Side-chain substitutions in a minibinder for a CdiI domain protein

The binder covered a largely helical surface near the N-terminus of its target, a CdiI immunity protein domain-containing protein from Paracoccaceae. The binder was a 91-residue minibinder with two helices joined by a loop. All complexes were modeled, so the structures and binding outcomes are predictions rather than measurements.

Target sequence: MNRAEYEKQMISAAILVFMGYLSHESRLCPALLEDHVDAETGEVFPHGWMARVTDAFCAGRLNQTERDTLLHEAEKHLKPEDDSLSNLIAVSFVENLPPPQEQGYKLIAGYPALLRQYAIVFGTR

Starting binder sequence: MSKDEEDEEEEEDEISEIIEDLKKFLTKLLKELLIAMASDSASPEERKLAFILMEIVAELFKELEKIFKKKKKSDDDDEKDDKKFFKKRRR

Co-folded model of the target and the binder:
Amino acid sequence: MNRAEYEKQMISAAILVFMGYLSHESRLCPALLEDHVDAETGEVFPHGWMARVTDAFCAGRLNQTERDTLLHEAEKHLKPEDDSLSNLIAVSFVENLPPPQEQGYKLIAGYPALLRQYAIVFGTR
Amino acid sequence: MSKDEEDEEEEEDEISEIIEDLKKFLTKLLKELLIAMASDSASPEERKLAFILMEIVAELFKELEKIFKKKKKSDDDDEKDDKKFFKKRRR
Repeated sequence: MNRAEYEKQMISAAILVFMGYLSHESRLCPALLEDHVDAETGEVFPHGWMARVTDAFCAGRLNQTERDTLLHEAEKHLKPEDDSLSNLIAVSFVENLPPPQEQGYKLIAGYPALLRQYAIVFGTR
Repeated sequence: MSKDEEDEEEEEDEISEIIEDLKKFLTKLLKELLIAMASDSASPEERKLAFILMEIVAELFKELEKIFKKKKKSDDDDEKDDKKFFKKRRR
């Protein structure tokens, strides 16, 4: 297996299940997912998808159920352990939230792991 | 090293390769189920079924990792160094 092939397979099962969980319950998340899969090659692009879901979240385009599901799942899977799902959430969700000057922390109020990551991301920039 | 020890060590290496190949196949299957879920023509029922299948495949993946971990107990230095979520962000 060459390096490029190995890197394509770095997507963990946890990331794929997370994407599936958010997409099977939400009409908006499946539509966003369609732009981040390639049925011909079988490639999946989790970080691009997460960034687009985050944009929809910040723009108020997710309904209440979609917002709550996203926040609960992101909070649940954001852990101090080094795993790819936690990294996806840290890098492509939390880092894409509005900065403190735009009060982005208010969007994740009530979620302590997300708030801790937010402080790490924006407190070290 | 005796012939019996060499045969056992070679057999374990072959089993590890099979487990890794199977994990790659299961990951590919998860990707295919996700792509099917993303289809414009997928009904809510089809999306739910695809996700149920994804959960089953993911559970198989976890069981394979337990077997691999049990046969090879050394920690991976890369996993230890990959706690960068908090280390890198602590700057």

Each mutant was made from and compared with the working design, the best so far. Substitutions are always in the binder, and the residues they touch are the target's.

1. The first mutant changed L to H at position 34, R to A at 47, F to L at 51 and F to Y at 61. L34 had touched target M19, L33 and V44; R47 lay near R27; F51 covered V17, G20, Y21 and H24; and F61 met A13. Predicted binding was far worse, with no reliable pose. Polar histidine may have suited its hydrophobic surroundings poorly.

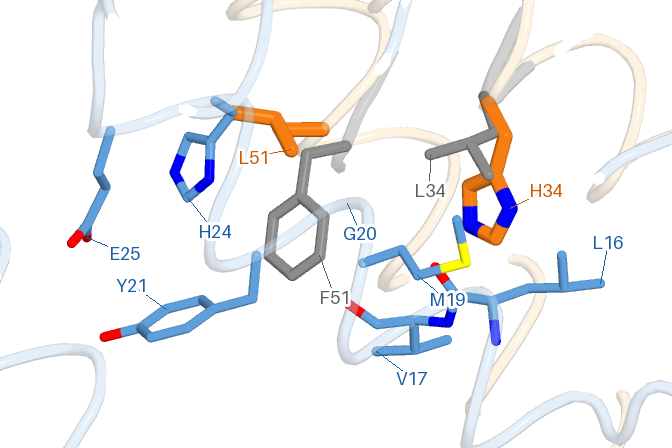
L to H at 34 and F to L at 51, overlaid on the earlier pose near target M19, G20 and Y21, with old side chains gray, new ones orange and target residues blue. Dashes in these pictures mark polar contacts in a single prediction; some don't hold up in repeat predictions, and the text doesn't count them.

2. E became L at position 20, K became Q at 24 and E became Y at 65. Only K24 had steady partners, target M1 and Q9. The mutant underperformed badly in silico and could not be placed confidently. Glutamine's shorter reach was one possible cause.

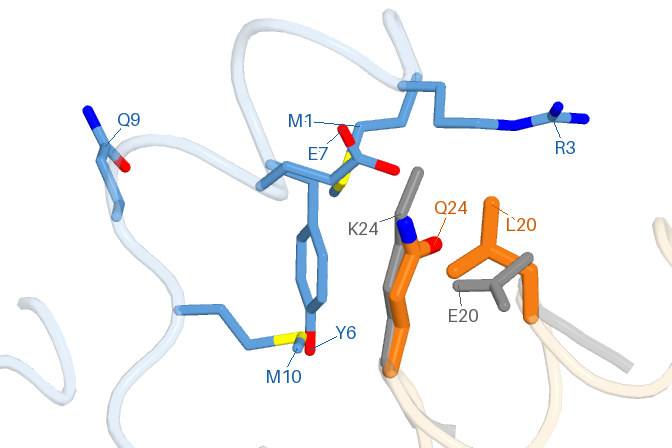
K to Q at 24 and E to L at 20, with target M1, Y6 and Q9.

3. K to Q at position 24 was combined with R to K at 47 and R to P at 89 and 90. Binder K24 had touched target M1 and Q9, R47 lay near R27, R89 touched I120, and R90 had no steady partner. The set was predicted to be very harmful, leaving the pose uncertain. Prolines may have disrupted the end of the second helix.

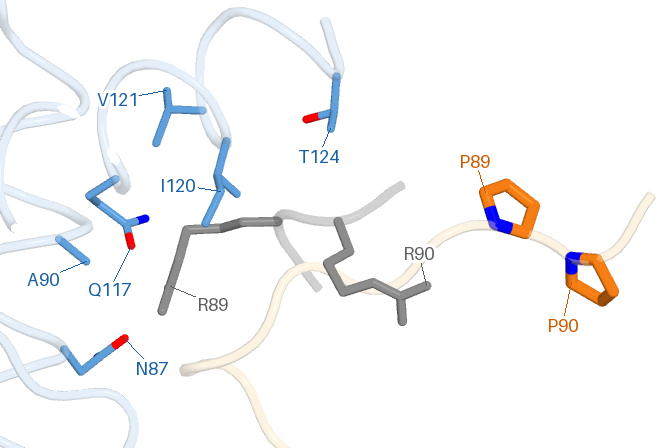
R to P at 89 and 90, overlaid on the earlier pose near target Q117 and I120.

4. The substitutions were F to A at position 51, D to E at 81 and R to F at 89. F51 had covered target V17, G20, Y21 and H24, R89 touched I120, and D81 had no regular contact. The complex was predicted to be strongly destabilized, and no dependable pose emerged. Alanine probably could not fill the space left by the ring.

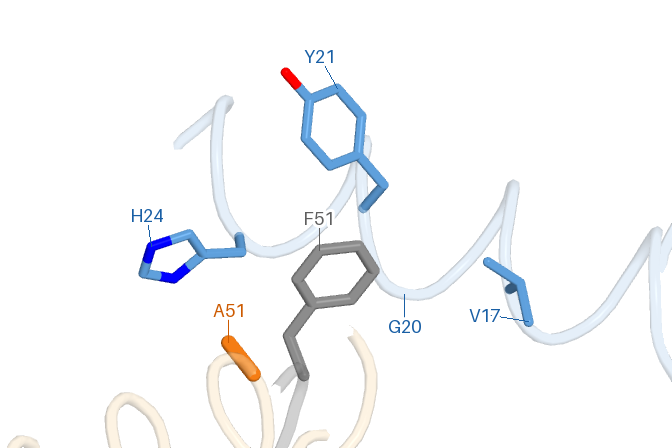
F to A at 51, with target V17, G20, Y21 and H24.

5. This mutant changed A to D at position 38, K to M at 48 and F to W at 85. A38 had rested on target L33 and E34, K48 grazed H24, and F85 had no lasting partner. It was predicted to bind much worse, without a clear pose. Aspartate beside acidic target E34 plausibly caused repulsion.

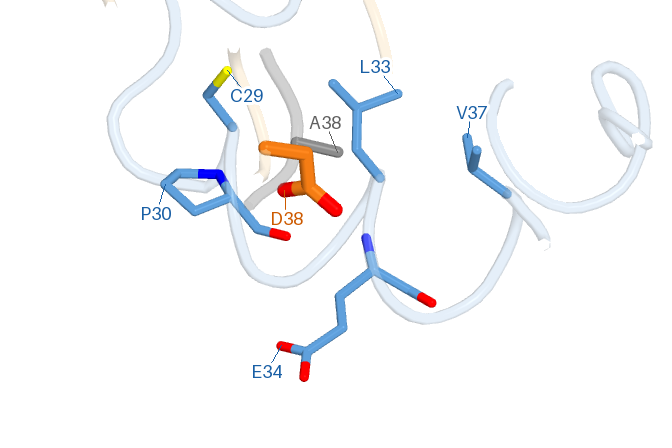
A to D at 38, with target L33 and E34.

6. S became G at position 16, E became L at 20, D became S at 40 and F became M at 61. Binder S16 and E20 had no steady contacts, D40 lay near target E34, and F61 touched A13. The mutant outperformed the start in silico and became the working design. In a shifted pose, L20 met target R3 and Y6, S40 grazed E34, and M61 kept A13, while G16 remained unengaged. Binder K23 gained a salt bridge to target E7, and K24 reached Y6. Relief of charge repulsion and added hydrophobic contact may both have helped, although L20 had not rescued mutant 2.

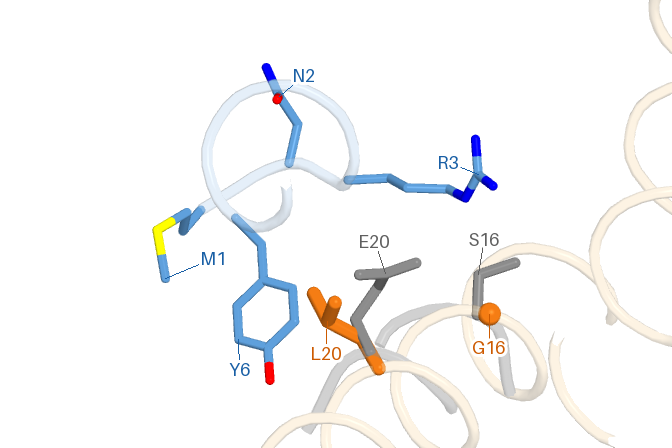
E to L at 20 and S to G at 16, with target R3 and Y6.

7. Next came A to S at position 38, R to Y at 47, K to A at 72 and R to A at 89. A38 had touched target L33 and E34, R47 now rested on H24, R89 brushed E95, and K72 had no steady partner. These were predicted to be very harmful, and the binder's placement became unreliable. Serine may have been too polar against target L33.

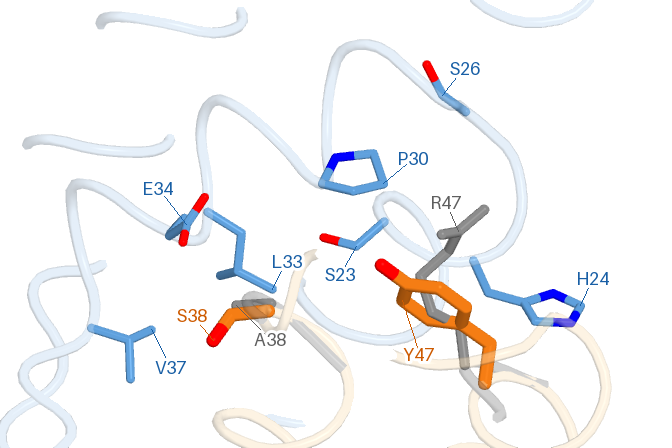
A to S at 38 and R to Y at 47, with target H24, L33 and E34.

8. L changed to Y at position 30, K to H at 31 and R to Y at 89. L30 had lain against target A13 and L16, K31 against I11, L16 and V44, and R89 just reached E95. Predicted binding fell sharply, with no trustworthy pose. Rings may have fitted poorly where more flexible chains had lain around target L16.

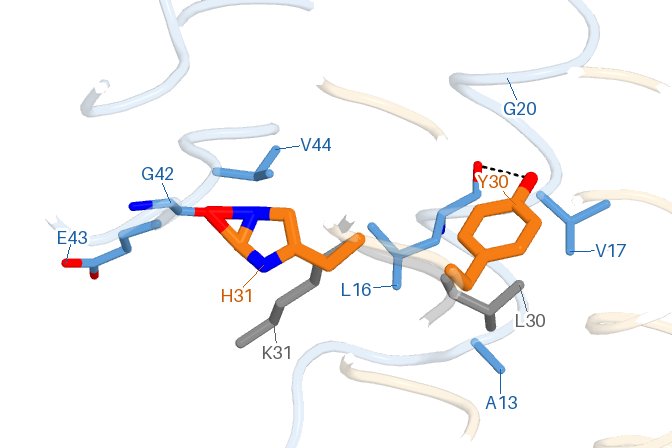
K to H at 31 and L to Y at 30, with target A13, L16 and V44.

9. The substitutions were R to K at position 47, K to R at 83, K to G at 87 and R to P at 89. R47 had touched target H24, K87 and R89 skimmed V91 and E95 respectively, and K83 had no regular contact. The mutant underperformed by a wide margin in silico. The pose moved, K47 only grazed target H24, the other new residues held no contacts, and binder F51 lost V17. Lysine perhaps covered the histidine less well, and glycine and proline may have weakened the helix.

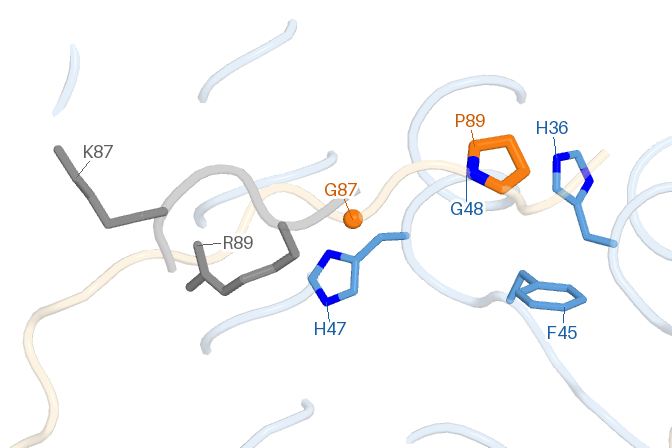
K to G at 87 and R to P at 89, with the old binder overlaid on the new pose near target H36, F45 and H47.

10. K became L at position 23, M became I at 37 and D became K at 75. K23 had formed a salt bridge with target E7, M37 touched G20, S23 and H24, and D75 had no steady partner. The mutant was predicted to bind better and became the working design. As the pose adjusted, L23 settled on target Y6, I37 kept S23 and H24, K75 stayed unengaged, and binder K24 moved from Y6 to M1. Leucine against the tyrosine ring may have been worth more than the salt bridge, though no substitution was tested alone.

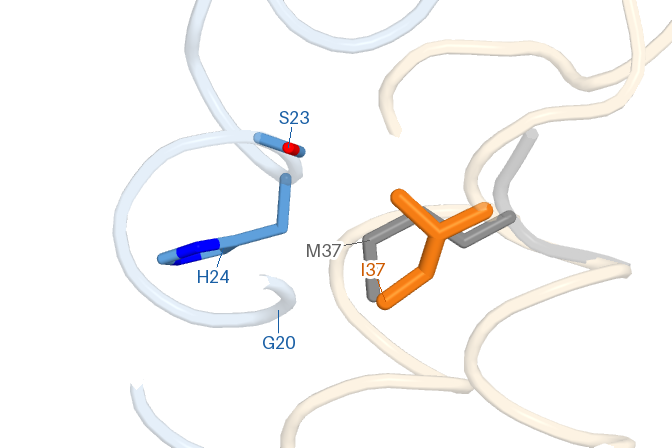
M to I at 37, with target G20, S23 and H24.

11. This mutant changed K to Q at position 24, T to V at 27 and F to A at 68, which had touched target M1, M10 and R3 respectively. It was predicted to destabilize the complex greatly. Q24 grazed target Q9, V27 met Q9 and A68 met Y6, while binder K31, I35 and I37 lost V44, G42 and H24 respectively. Shorter side chains at one end may have let the whole binder shift.

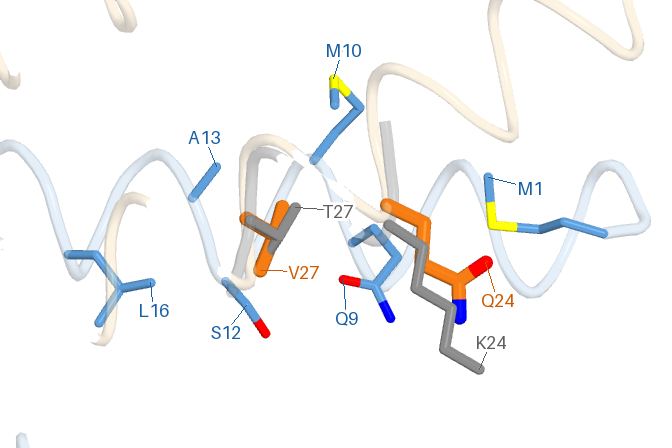
T to V at 27 and K to Q at 24, with target M1, Q9 and M10.

12. F became G at position 51, E became Y at 65 and K became F at 72. F51 had covered target V17, G20, Y21 and H24, E65 hydrogen-bonded to Y6, and K72 lay near positively charged R3. The predicted effect was very harmful. In an altered pose, G51 only brushed target H24, Y65 touched Y6 and M10, and F72 reached M1. The first helix gained contacts with target E5 and Y6 but lost M1 and G42. The gains apparently could not replace the ring at 51 and the side-chain hydrogen bond.

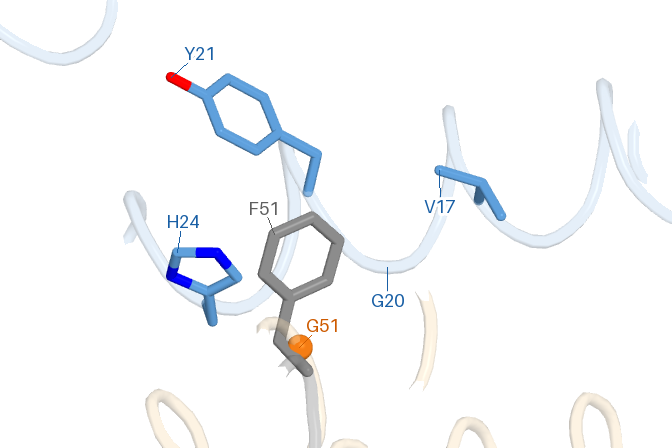
F to G at 51, with target V17, G20, Y21 and H24.

13. The substitutions were L to Q at position 34, R to K at 47 and K to Y at 72. L34 had sat among target M19, L33 and V44, R47 touched H24 and P30, and K72 lay near R3. The mutant was predicted to bind far worse and lacked a convincing pose. As in mutant 1, a polar residue in this hydrophobic pocket was a likely liability.

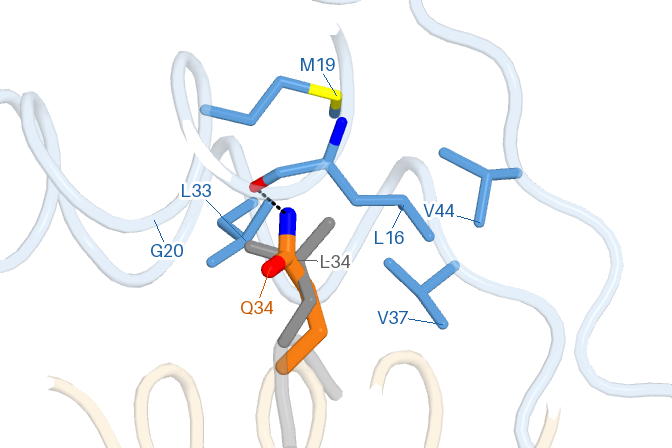
L to Q at 34, with target M19, L33 and V44.

14. L changed to A at position 23, M to L at 54 and E to W at 65. L23 had touched target Y6, M54 touched L16, and E65 hydrogen-bonded to Y6. The mutant underperformed severely in silico. A23 moved to target Q9, L54 to V17, and W65 spread over Y6, E7 and M10. The first helix picked up contacts with E5 and Q9, but binder K24, R47 and F51 lost M1, H24 and V17 respectively. Remodeling both contacts with the tyrosine may have displaced the binder.

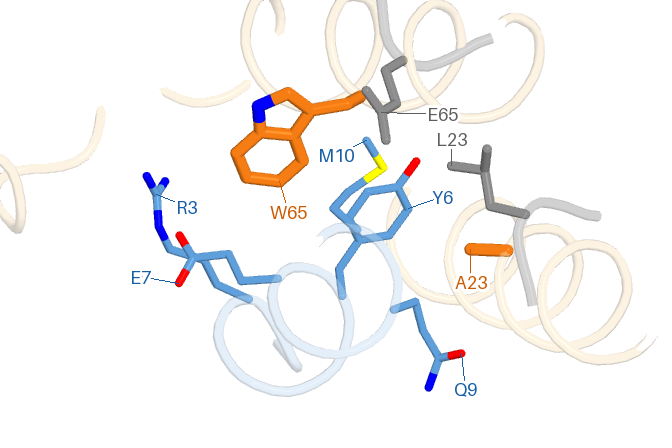
E to W at 65 and L to A at 23, with target Y6, Q9 and M10.

15. L became M at position 20, L became S at 23, S became R at 40 and K became D at 72. Both leucines had touched target Y6, S40 grazed E34, and K72 lay near R3. Predicted binding was worse. M20 and S23 still touched target Y6, M20 added N2, and R40 and D72 formed salt bridges with E34 and R3 respectively. These charge pairs, probably exposed to water, may not have offset poorer hydrophobic cover of the tyrosine.

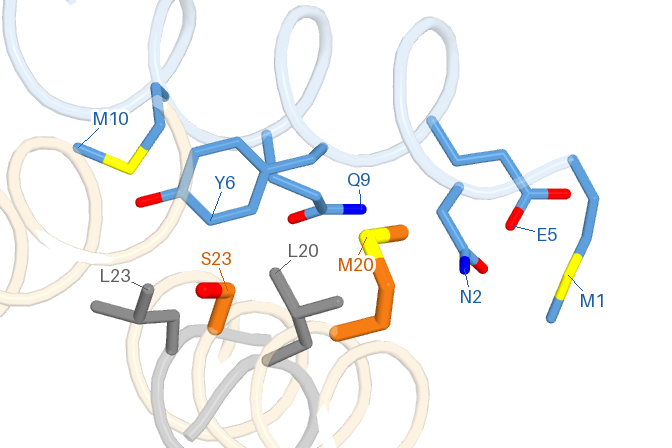
L to M at 20 and L to S at 23, with target N2 and Y6.

16. This mutant changed A to E at position 38, F to W at 51 and E to L at 65. A38 had touched target L33 and E34, F51 covered V17, G20, Y21 and H24, and E65 hydrogen-bonded to Y6. Marked destabilization of the complex was predicted. E38 kept target L33 and hydrogen-bonded to S23, W51 lost V17, and L65 traded Y6 for M10. Binder F68 reached Y6, but I35 left G42 and R47 approached like-charged R27. Larger side chains at 38 and 51 may have forced this shift.

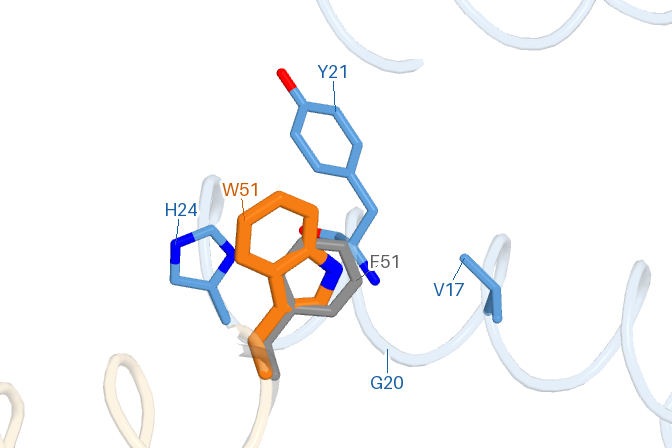
F to W at 51, with target V17, G20, Y21 and H24.

17. K became T at position 31, S became K at 39 and R became V at 47. K31 had lain on target L16 and V44, R47 on H24 and P30, and S39 had no steady partner. The set was predicted to be highly harmful. T31 only skimmed its neighbors, V47 lost its contacts, and K39 met target E34. Binder L20 and L23 left Y6 and K24 left M1, while E17 reached M1 and L20 found E5 and Q9. The short, branched replacements probably lacked the necessary reach.

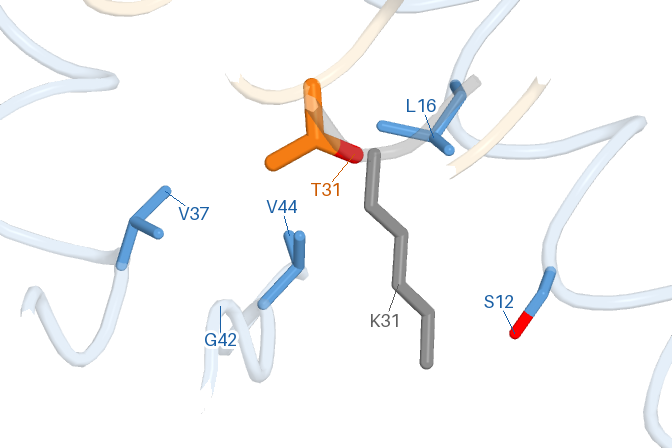
K to T at 31, with target L16, V37, G42 and V44.

18. The substitutions were R to K at position 47, F to G at 51, E to F at 65 and K to I at 72. R47 had touched target H24 and P30, F51 covered V17, G20, Y21 and H24, E65 hydrogen-bonded to Y6, and K72 lay near R3. The mutant was predicted to bind much worse. K47 kept only glancing contacts and G51 none, while F65 met target Y6, E7 and M10, and I72 met R3. The first helix gained contacts with E5 and Y6 but lost M1, G42 and V44. As in mutant 12, added contact near the target's N-terminus seemed unable to replace the ring at 51.

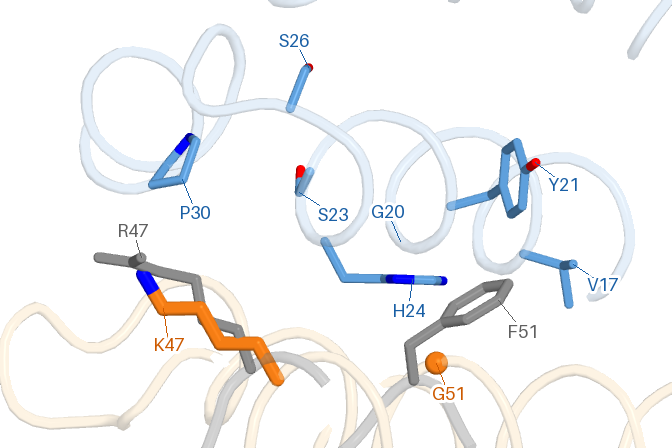
F to G at 51 and R to K at 47, with target G20, Y21, H24 and P30.

Mutant 10 was the best design overall, with a confidently modeled interface and far better predicted binding than the start. It carried G16, L20, S40 and M61 from mutant 6, plus L23, I37 and K75.

Final binder sequence: MSKDEEDEEEEEDEIGEIILDLLKFLTKLLKELLIAIASSSASPEERKLAFILMEIVAELMKELEKIFKKKKKSKDDDEKDDKKFFKKRRR

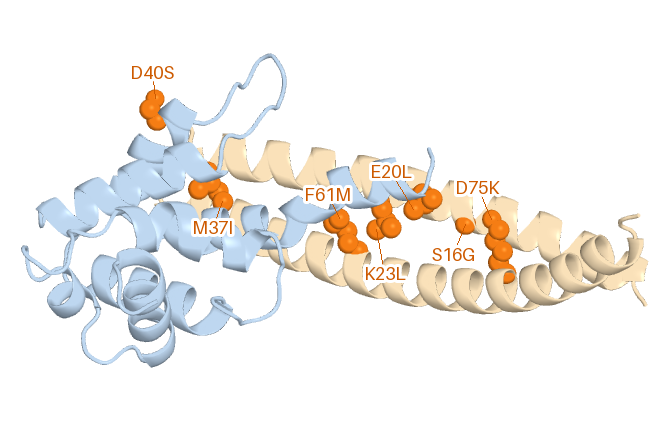
The final complex, with the target pale blue, the binder pale orange and side chains that differ from the start as orange spheres.

Because substitutions came in groups, the preferences of individual positions remain inferences. The predictions favored an aliphatic face on the binder's first helix: L20 and L23 on target Y6, L30 on A13 and L16, L34 among M19, L33 and V44, I35 on V37, A39 and G42, and I37 on S23 and H24. They also favored small, nonpolar A38, neutral S40 near target E34, and long side chains at K24 and K31. On the second helix, they favored F51 over target G20 and Y21, R47 on H24 and P30, methionines at 54 and 61 against L16 and A13, and E65 hydrogen-bonded to Y6.

The predictions argued against polar residues at binder positions 34 and 38, smaller or larger replacements for F51, shorter side chains at 24, 31 and 47, and giving up hydrophobic cover of target Y6 for peripheral salt bridges.